Stepwise mutation of a minibinder against a colicin D immunity domain protein

The target was the colicin D immunity protein domain-containing protein from Tardiphaga.

Target sequence: MSDVSREYRDIIEDYLSEKMAIGDLVDVYLRKFKSDYRKIPAEEFYVLDEIFACLDCLTTDVDLIAEKPDFYLNESQLKDHLVKALARLS

Starting binder sequence: SPRSEALRRLLTRLLLAYRWRVVNAEEDGEADPEAFAREAEALRAFAREIGGEDVWDEFFRWQ

In silico complex, binder last:
């Protein structure tokens, strides 16, 4: 895993260990990825870009989603997806 | 509108992938500036067609 991807993994792991709320994950990850001009191996970029797309779809609805009964199932599915994505980076 | 937002999100990802390809090619010594210029113009044309030229402009302002 490249040093660049390790930085994104560390952000995601902070979220998964509950050191960061979902809204903070979205804000930090999207901002970092949009401003990142570093070389990234193709296989790693593909994974990071899929995570970006997933989180980008949440930007307008995070608070509303968090208050709905289905939110816990959706956030659980997000966490499962993130765990699988981290495995693909390693 | 939901469709317009979806197209703007797609444009953002296309621009990010374009930048990533340029950076990797330049660092590998394999950049083709004329091909990259044609790709940037194609992305601008797409941005203009979907009413998202502001997304294209914001992206290239930070270059």
């Amino acid at each position: 895993m490249s040093d660049v991807s390790r930085e994104y993994r560390d952000i995601i792991e902070d979220y998964l260990s509950e050191k960061m709320a979902i809204g903070d994950l979205v804000d930090v990850y999207l901002r970092k990825f949009k401003s990142d001009y570093r070389k990234i191996p193709a296989e790693e970029f593909y994974v990071l870009d899929e995570i970006f797309a997933c989180l980008d779809c949440l930007t307008t609805d995070v608070d509303l989603i968090a208050e709905k009964p289905d939110f816990y199932l959706n956030e659980s599915q997000l966490k499962d997806h993130l765990v699988k994505a981290l495995a693909r980076l390693s | 509108s939901p469709r317009s937002e979806a197209l703007r999100r797609l444009l953002t990802r296309l621009l990010l992938a374009y930048r990533w390809r340029v950076v990797n090619a330049e660092e590998d010594g394999e950049a083709d500036p004329e091909a990259f210029a044609r790709e940037a113009e194609a992305l601008r044309a797409f941005a203009r067609e979907i009413g998202g030229e502001d997304v294209w402009d914001e992206f290239f302002r930070w270059q």

All structures and binding effects described here were predicted by a model, and none was measured experimentally.

Step 1 introduced Asn24Trp and Gln63Ile into the binder, and predicted affinity fell sharply. Asn24 had rested against target Lys39 and hydrogen-bonded to the target's Ile40 backbone, while Gln63 had bonded to target Tyr37. The variant could not be placed reliably, so the loss of these amide contacts was only a possible cause. The starting design remained the template.

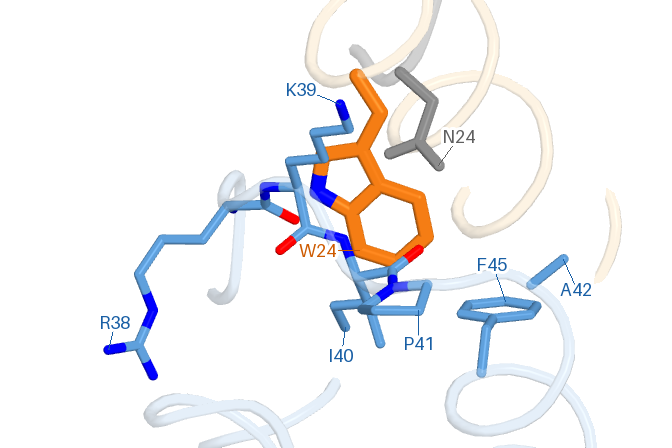
Asn24Trp, laid onto the earlier pose near target Lys39, Ile40 and Phe45, with the old side chain gray, the new one orange and target residues blue. Each close-up shows one of several predicted models, with close polar atoms joined by dashes; a bond that most other predictions lack is treated as absent in the text.

Step 2, Trp20Gln in the first helix, was superior by the score and became the template. Tryptophan had bonded to the target's Ile40 backbone and covered Ile40, Ala42 and Phe45. Glutamine still touched target Ile40 and Phe45 but bonded to the Arg38 backbone instead. A slim, flexible amide may have suited this mix of exposed backbone and nonpolar side chains.

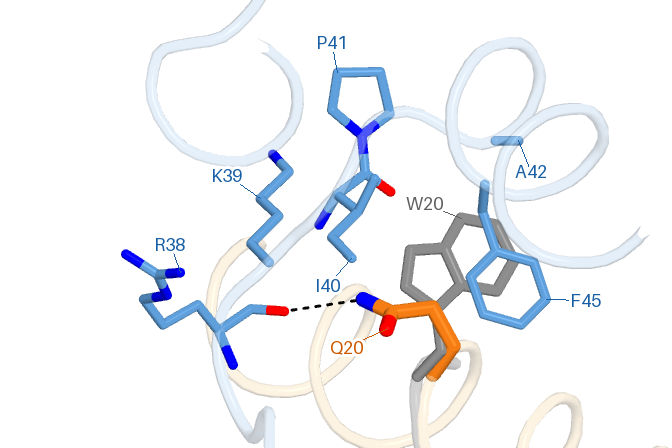
Trp20Gln beside target Arg38, Ile40, Ala42 and Phe45.

Step 3 paired Ala6Met with Arg9Lys. Predicted affinity rose, and both were carried forward. Ala6 had made no lasting contact, whereas methionine reached target Lys68 and Phe71. Lys9 kept arginine's salt bridge and backbone hydrogen bond to target Asp56, gave up a bond to Thr59 and added contact with Phe71. Better burial of that ring was a plausible explanation, though neither mutation was tested alone.

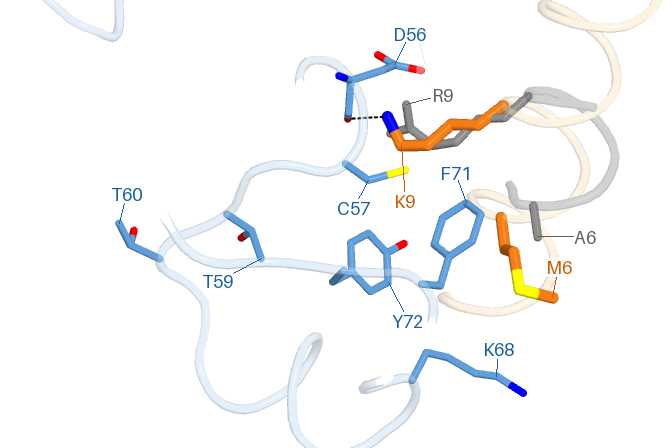
Arg9Lys and Ala6Met with target Asp56, Thr59, Lys68 and Phe71.

In step 4, Arg19Leu and Val23Leu were expected to reduce affinity greatly and were discarded. Arg19 had hydrogen-bonded to target Tyr37 and to the backbone of Phe33, Lys34 and Asp36. Leucine, with no side-chain donors, retained only packing against Tyr37. Leu23 merely grazed target Tyr37, Arg38 and Lys39, where valine had sat closely. Binder Asp28 also lost its salt bridge to target Lys39, although binder Glu27 gained one.

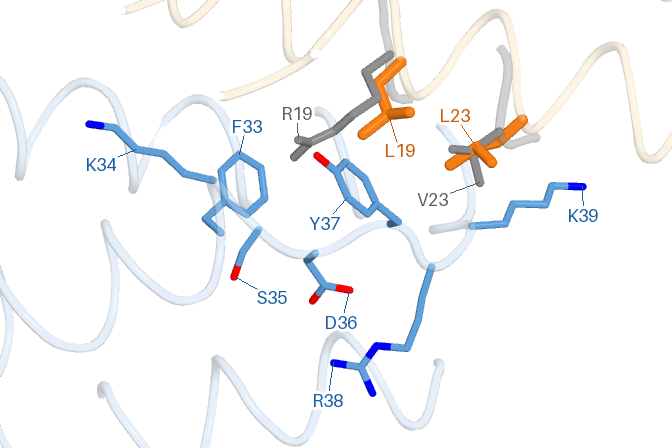
Arg19Leu and Val23Leu along the target stretch from Phe33 to Lys39.

Step 5 combined Lys9Arg and Gln20Arg, a pair that was far inferior by the score and was dropped. No dependable binding mode emerged to compare with the template's bonds to target Asp56 and Arg38. Since Arg9 had been accommodated earlier, suspicion fell on Arg20, which would bring a long cation near target Arg38 and Lys39.

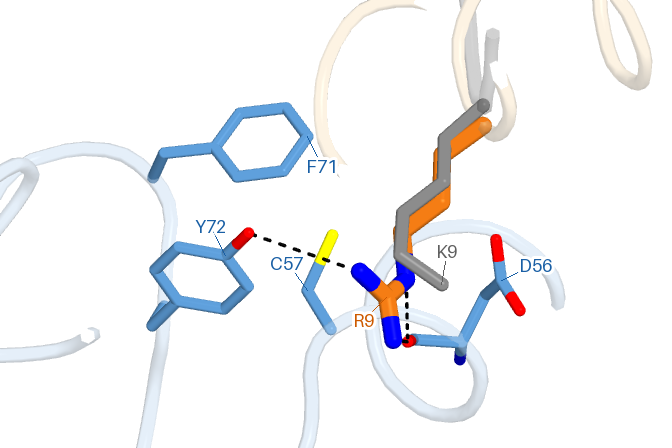
Lys9Arg near target Asp56, Cys57 and Phe71.

With Gln20Leu in step 6, predicted affinity fell steeply, so glutamine stayed. Leucine preserved the packing against target Ile40 and Phe45 but could not bond to the Arg38 backbone. Binder Asn24 also lost its bond to target Ile40, and binder Val23 its contact with target Tyr37. Nonpolar contact alone appeared insufficient at position 20.

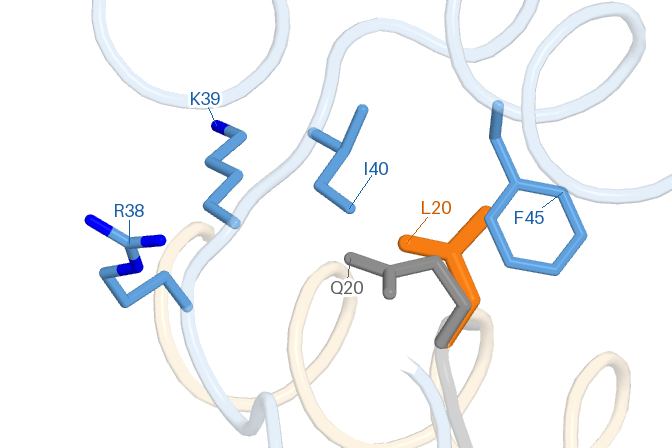
Gln20Leu beside target Arg38, Ile40 and Phe45.

Step 7 made Glu30Asp in a loop and Arg61Ala in the third helix. The variant was inferior by the score and was set aside. Neither position held a steady target contact before or after. Elsewhere, binder Gln63 engaged target Tyr37, while binder Ala17, Val23 and Asn24 each lost an interaction, suggesting an indirect effect.

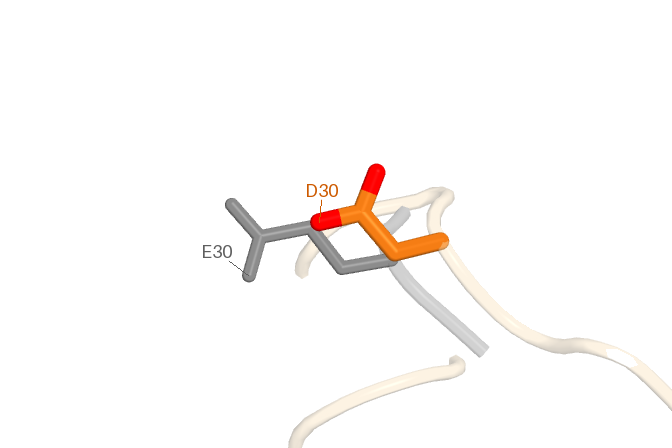
Glu30Asp, with no target residue close enough to be drawn.

Step 8, Pro2Ile with Lys9Asp, was expected to reduce affinity substantially and was not kept. Pro2 had only brushed target Tyr72, and isoleucine settled against target Leu64. Asp9 formed a salt bridge with target Lys34, but sat close to the like charge of Asp56, lysine's former partner. That repulsion probably contributed, along with shifted contacts further down the helix.

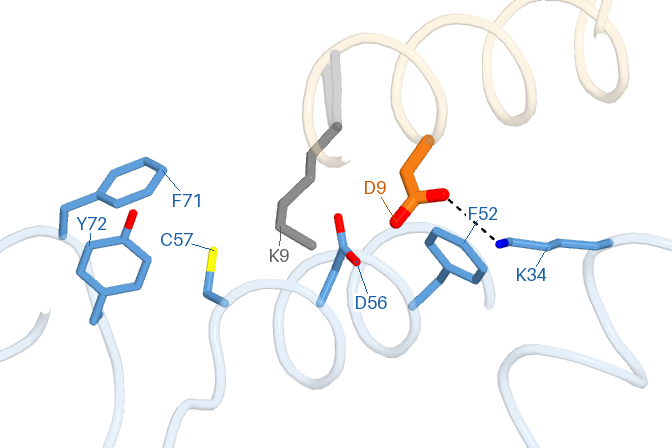
Lys9Asp among target Lys34, Phe52 and Asp56.

Pro2Asp alone, in step 9, left predicted affinity about level and the template unchanged. Aspartate only skimmed target Leu64 and Tyr72, remaining as peripheral as proline had been.

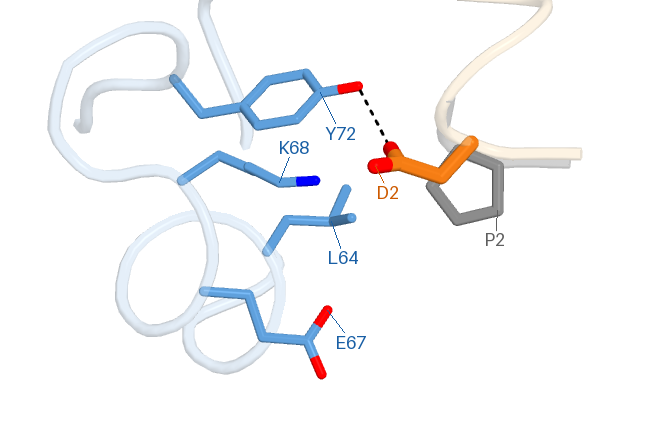
Pro2Asp near target Leu64 and Tyr72.

Step 10 tried Val23Tyr and Trp62Leu, which together were markedly inferior by the score and were rejected. Tyr23 kept valine's contact with target Tyr37 but not with Arg38 or Lys39. The backbone of Leu62 bonded to target Tyr37, which tryptophan had scarcely reached, while binder Arg19 lost its bond to that residue. The larger ring may have disturbed the fit there, but the two effects could not be separated.

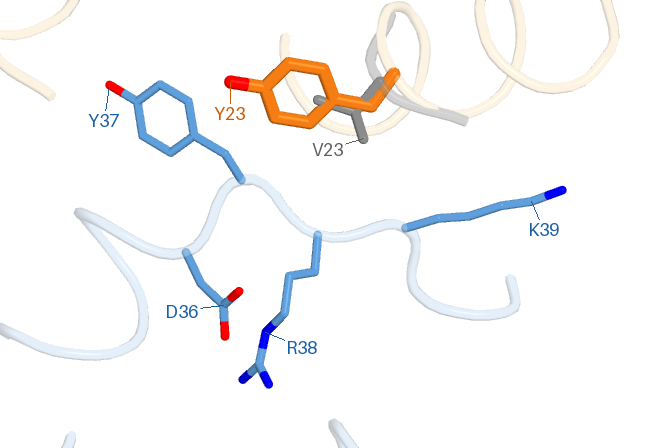
Val23Tyr beside target Tyr37, Arg38 and Lys39.

Step 11 placed Gly52Ala in the third helix. Predicted affinity fell heavily, and glycine was retained. Neither residue made steady contact with the target, yet binder Val23 lost its packing against target Tyr37 and binder Asn24 its bond to target Ile40. Glycine may have allowed a backbone shape or tight internal packing that a methyl group upset, though the contacts did not establish this.

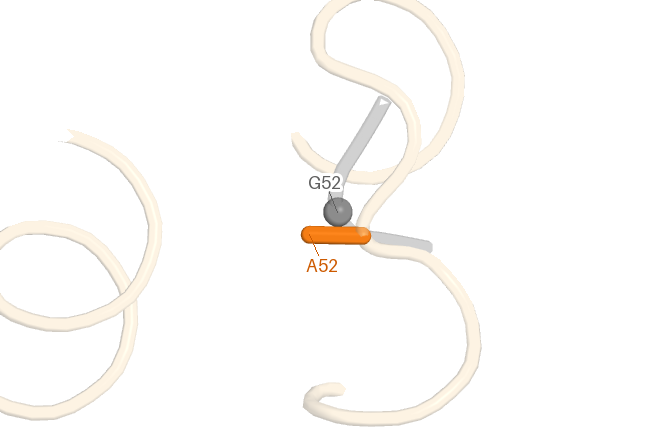
Gly52Ala, with no target residue within drawing range.

In step 12, Asp28Asn was expected to reduce affinity and was not adopted. The neutral amide lost aspartate's salt bridge and hardly met target Lys39. Binder Gln20 gained a bond to the target's Ile40 backbone, but binder Ala17, Val23 and Asn24 each lost a contact. With side-chain size nearly unchanged, the missing charge was the likeliest cause.

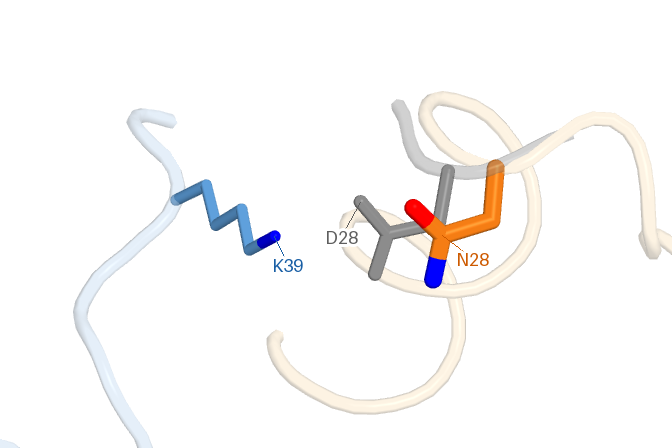
Asp28Asn with target Lys39.

Step 13 joined Met6Leu to Leu16Phe. The result was far inferior by the score, and the template stood. Leu6 still met target Lys68 and Phe71, while Phe16 added target Lys34 to its neighbors Phe33 and Phe52. Packing shifted along the helix, with binder Lys9, Arg13 and Ala17 no longer resting on target Asp56, Phe52 and Phe45, respectively. Crowding by the ring was possible, but Leu6 could not be excluded.

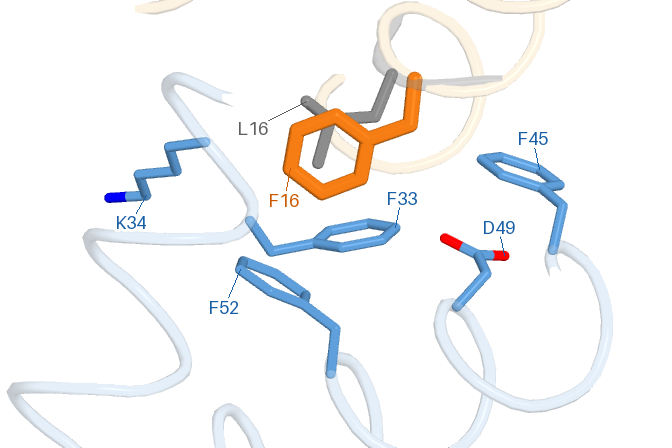
Leu16Phe among target Phe33, Lys34 and Phe52.

Step 14, Gln20Trp with Asn24Gln, was roughly equal by the score and did not replace the template. Trp20 bonded to the target backbone at Ile40 rather than Arg38, and lay against Ala42 and Phe45. Gln24 reproduced asparagine's contacts with target Lys39 and Ile40. Both positions still supplied hydrogen bonds to the backbone, which may explain the tolerance.

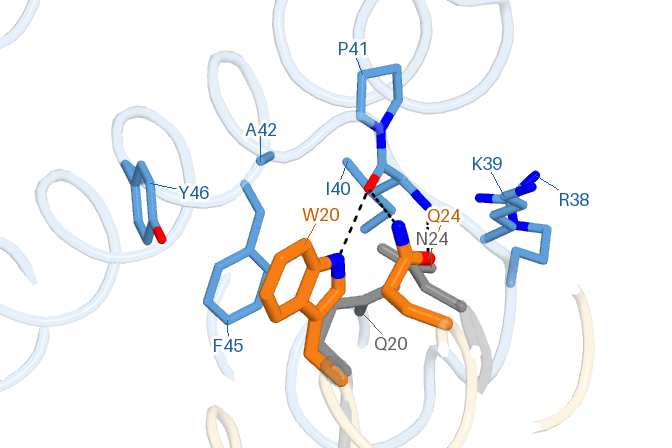
Gln20Trp and Asn24Gln near target Lys39, Ile40, Ala42 and Phe45.

Step 15 brought Val23Ile and Trp62Gln, which were expected to enhance affinity and entered the template. Ile23 packed against target Tyr37 alone, giving up Arg38 and Lys39, and Gln62 touched Tyr37 as lightly as tryptophan had. Binder Arg19 lost its bond to the target's Asp36 backbone. These contacts did not explain the gain, and neither mutation could be credited separately.

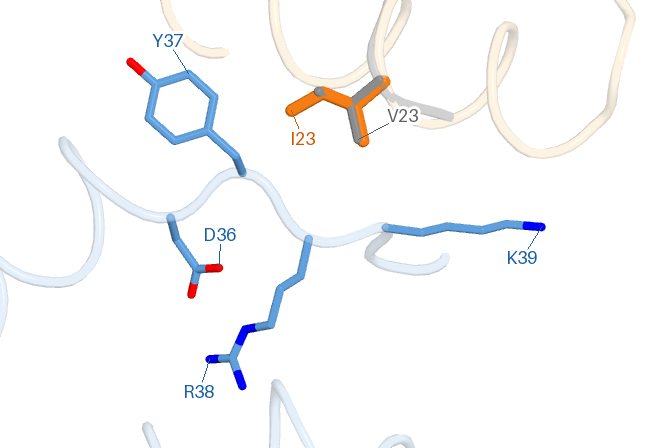
Val23Ile beside target Tyr37, Arg38 and Lys39.

After Pro2Val and Arg61Ala in step 16, predicted affinity was essentially unchanged, and neither was kept. Proline now lay against target Leu64, and valine extended that contact to Glu67 and Lys68 without evident benefit. Binder position 61 still had no steady partner on the target.

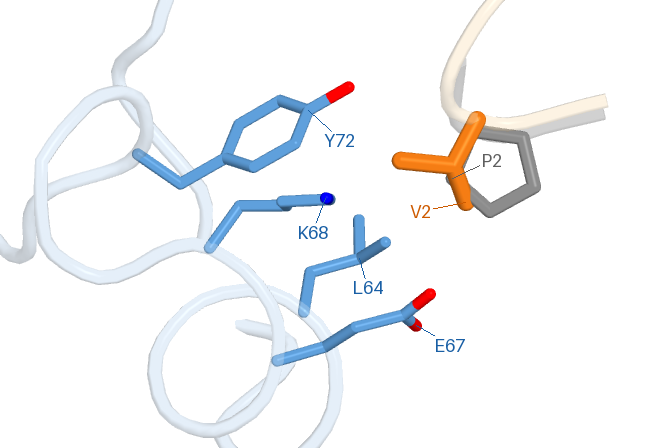
Pro2Val near target Leu64, Glu67 and Lys68.

Step 17, Ala17Ser, was comparable by the score, so alanine remained. Both small side chains rested against target Phe45, and the hydroxyl added no hydrogen bond to the target.

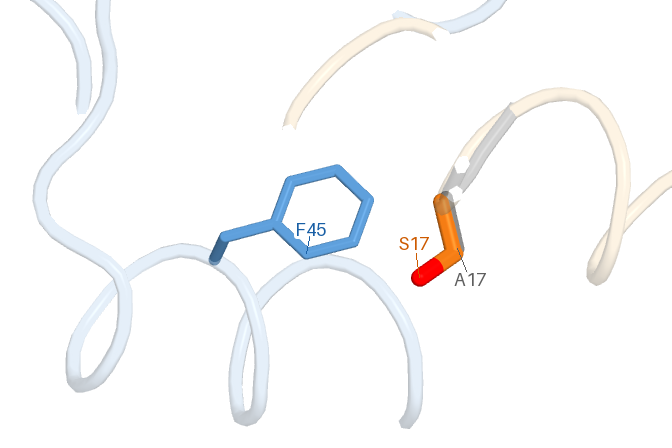
Ala17Ser with target Phe45.

The best design was the template from step 15, carrying Ala6Met, Arg9Lys, Trp20Gln, Val23Ile and Trp62Gln. It was far superior to the start by the score, and its interface was predicted with confidence.

Final binder sequence: SPRSEMLRKLLTRLLLAYRQRVINAEEDGEADPEAFAREAEALRAFAREIGGEDVWDEFFRQQ

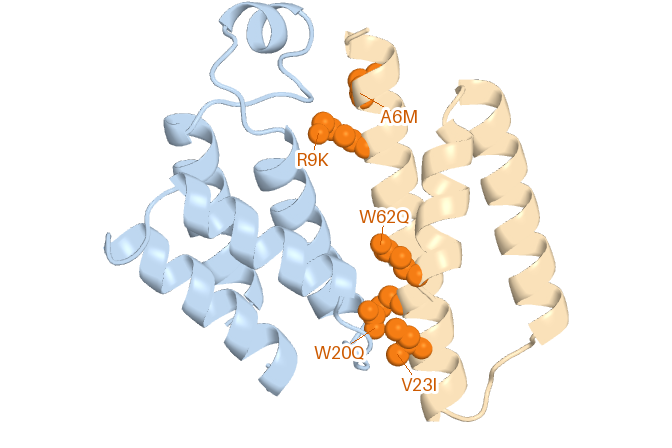
The final complex, with the target pale blue, the binder pale orange and side chains that differ from the start as orange spheres.

Overall, the predictions favored an interface carried by the binder's first helix, with charges matched along its length: Lys9 to target Asp56, Arg13 to target Asp49, and Asp28 to target Lys39. They favored moderate nonpolar side chains, with binder Met6 against target Lys68 and Phe71, Leu16 against target Phe33 and Phe52, and Ile23 against target Tyr37, plus a small residue at binder position 17. Binder positions 19, 20 and 24 were best served by hydrogen-bond donors reaching the target backbone between Phe33 and Ile40, while position 2 was permissive. The predictions argued against leucine at binder position 20, neutralizing Asp28 and replacing Gly52 with alanine. On the weaker evidence of paired mutations, they also disfavored an acid at 9, leucine at 19, arginine at 20, leucine at 23, and aromatic bulk at 16, 23 or 24.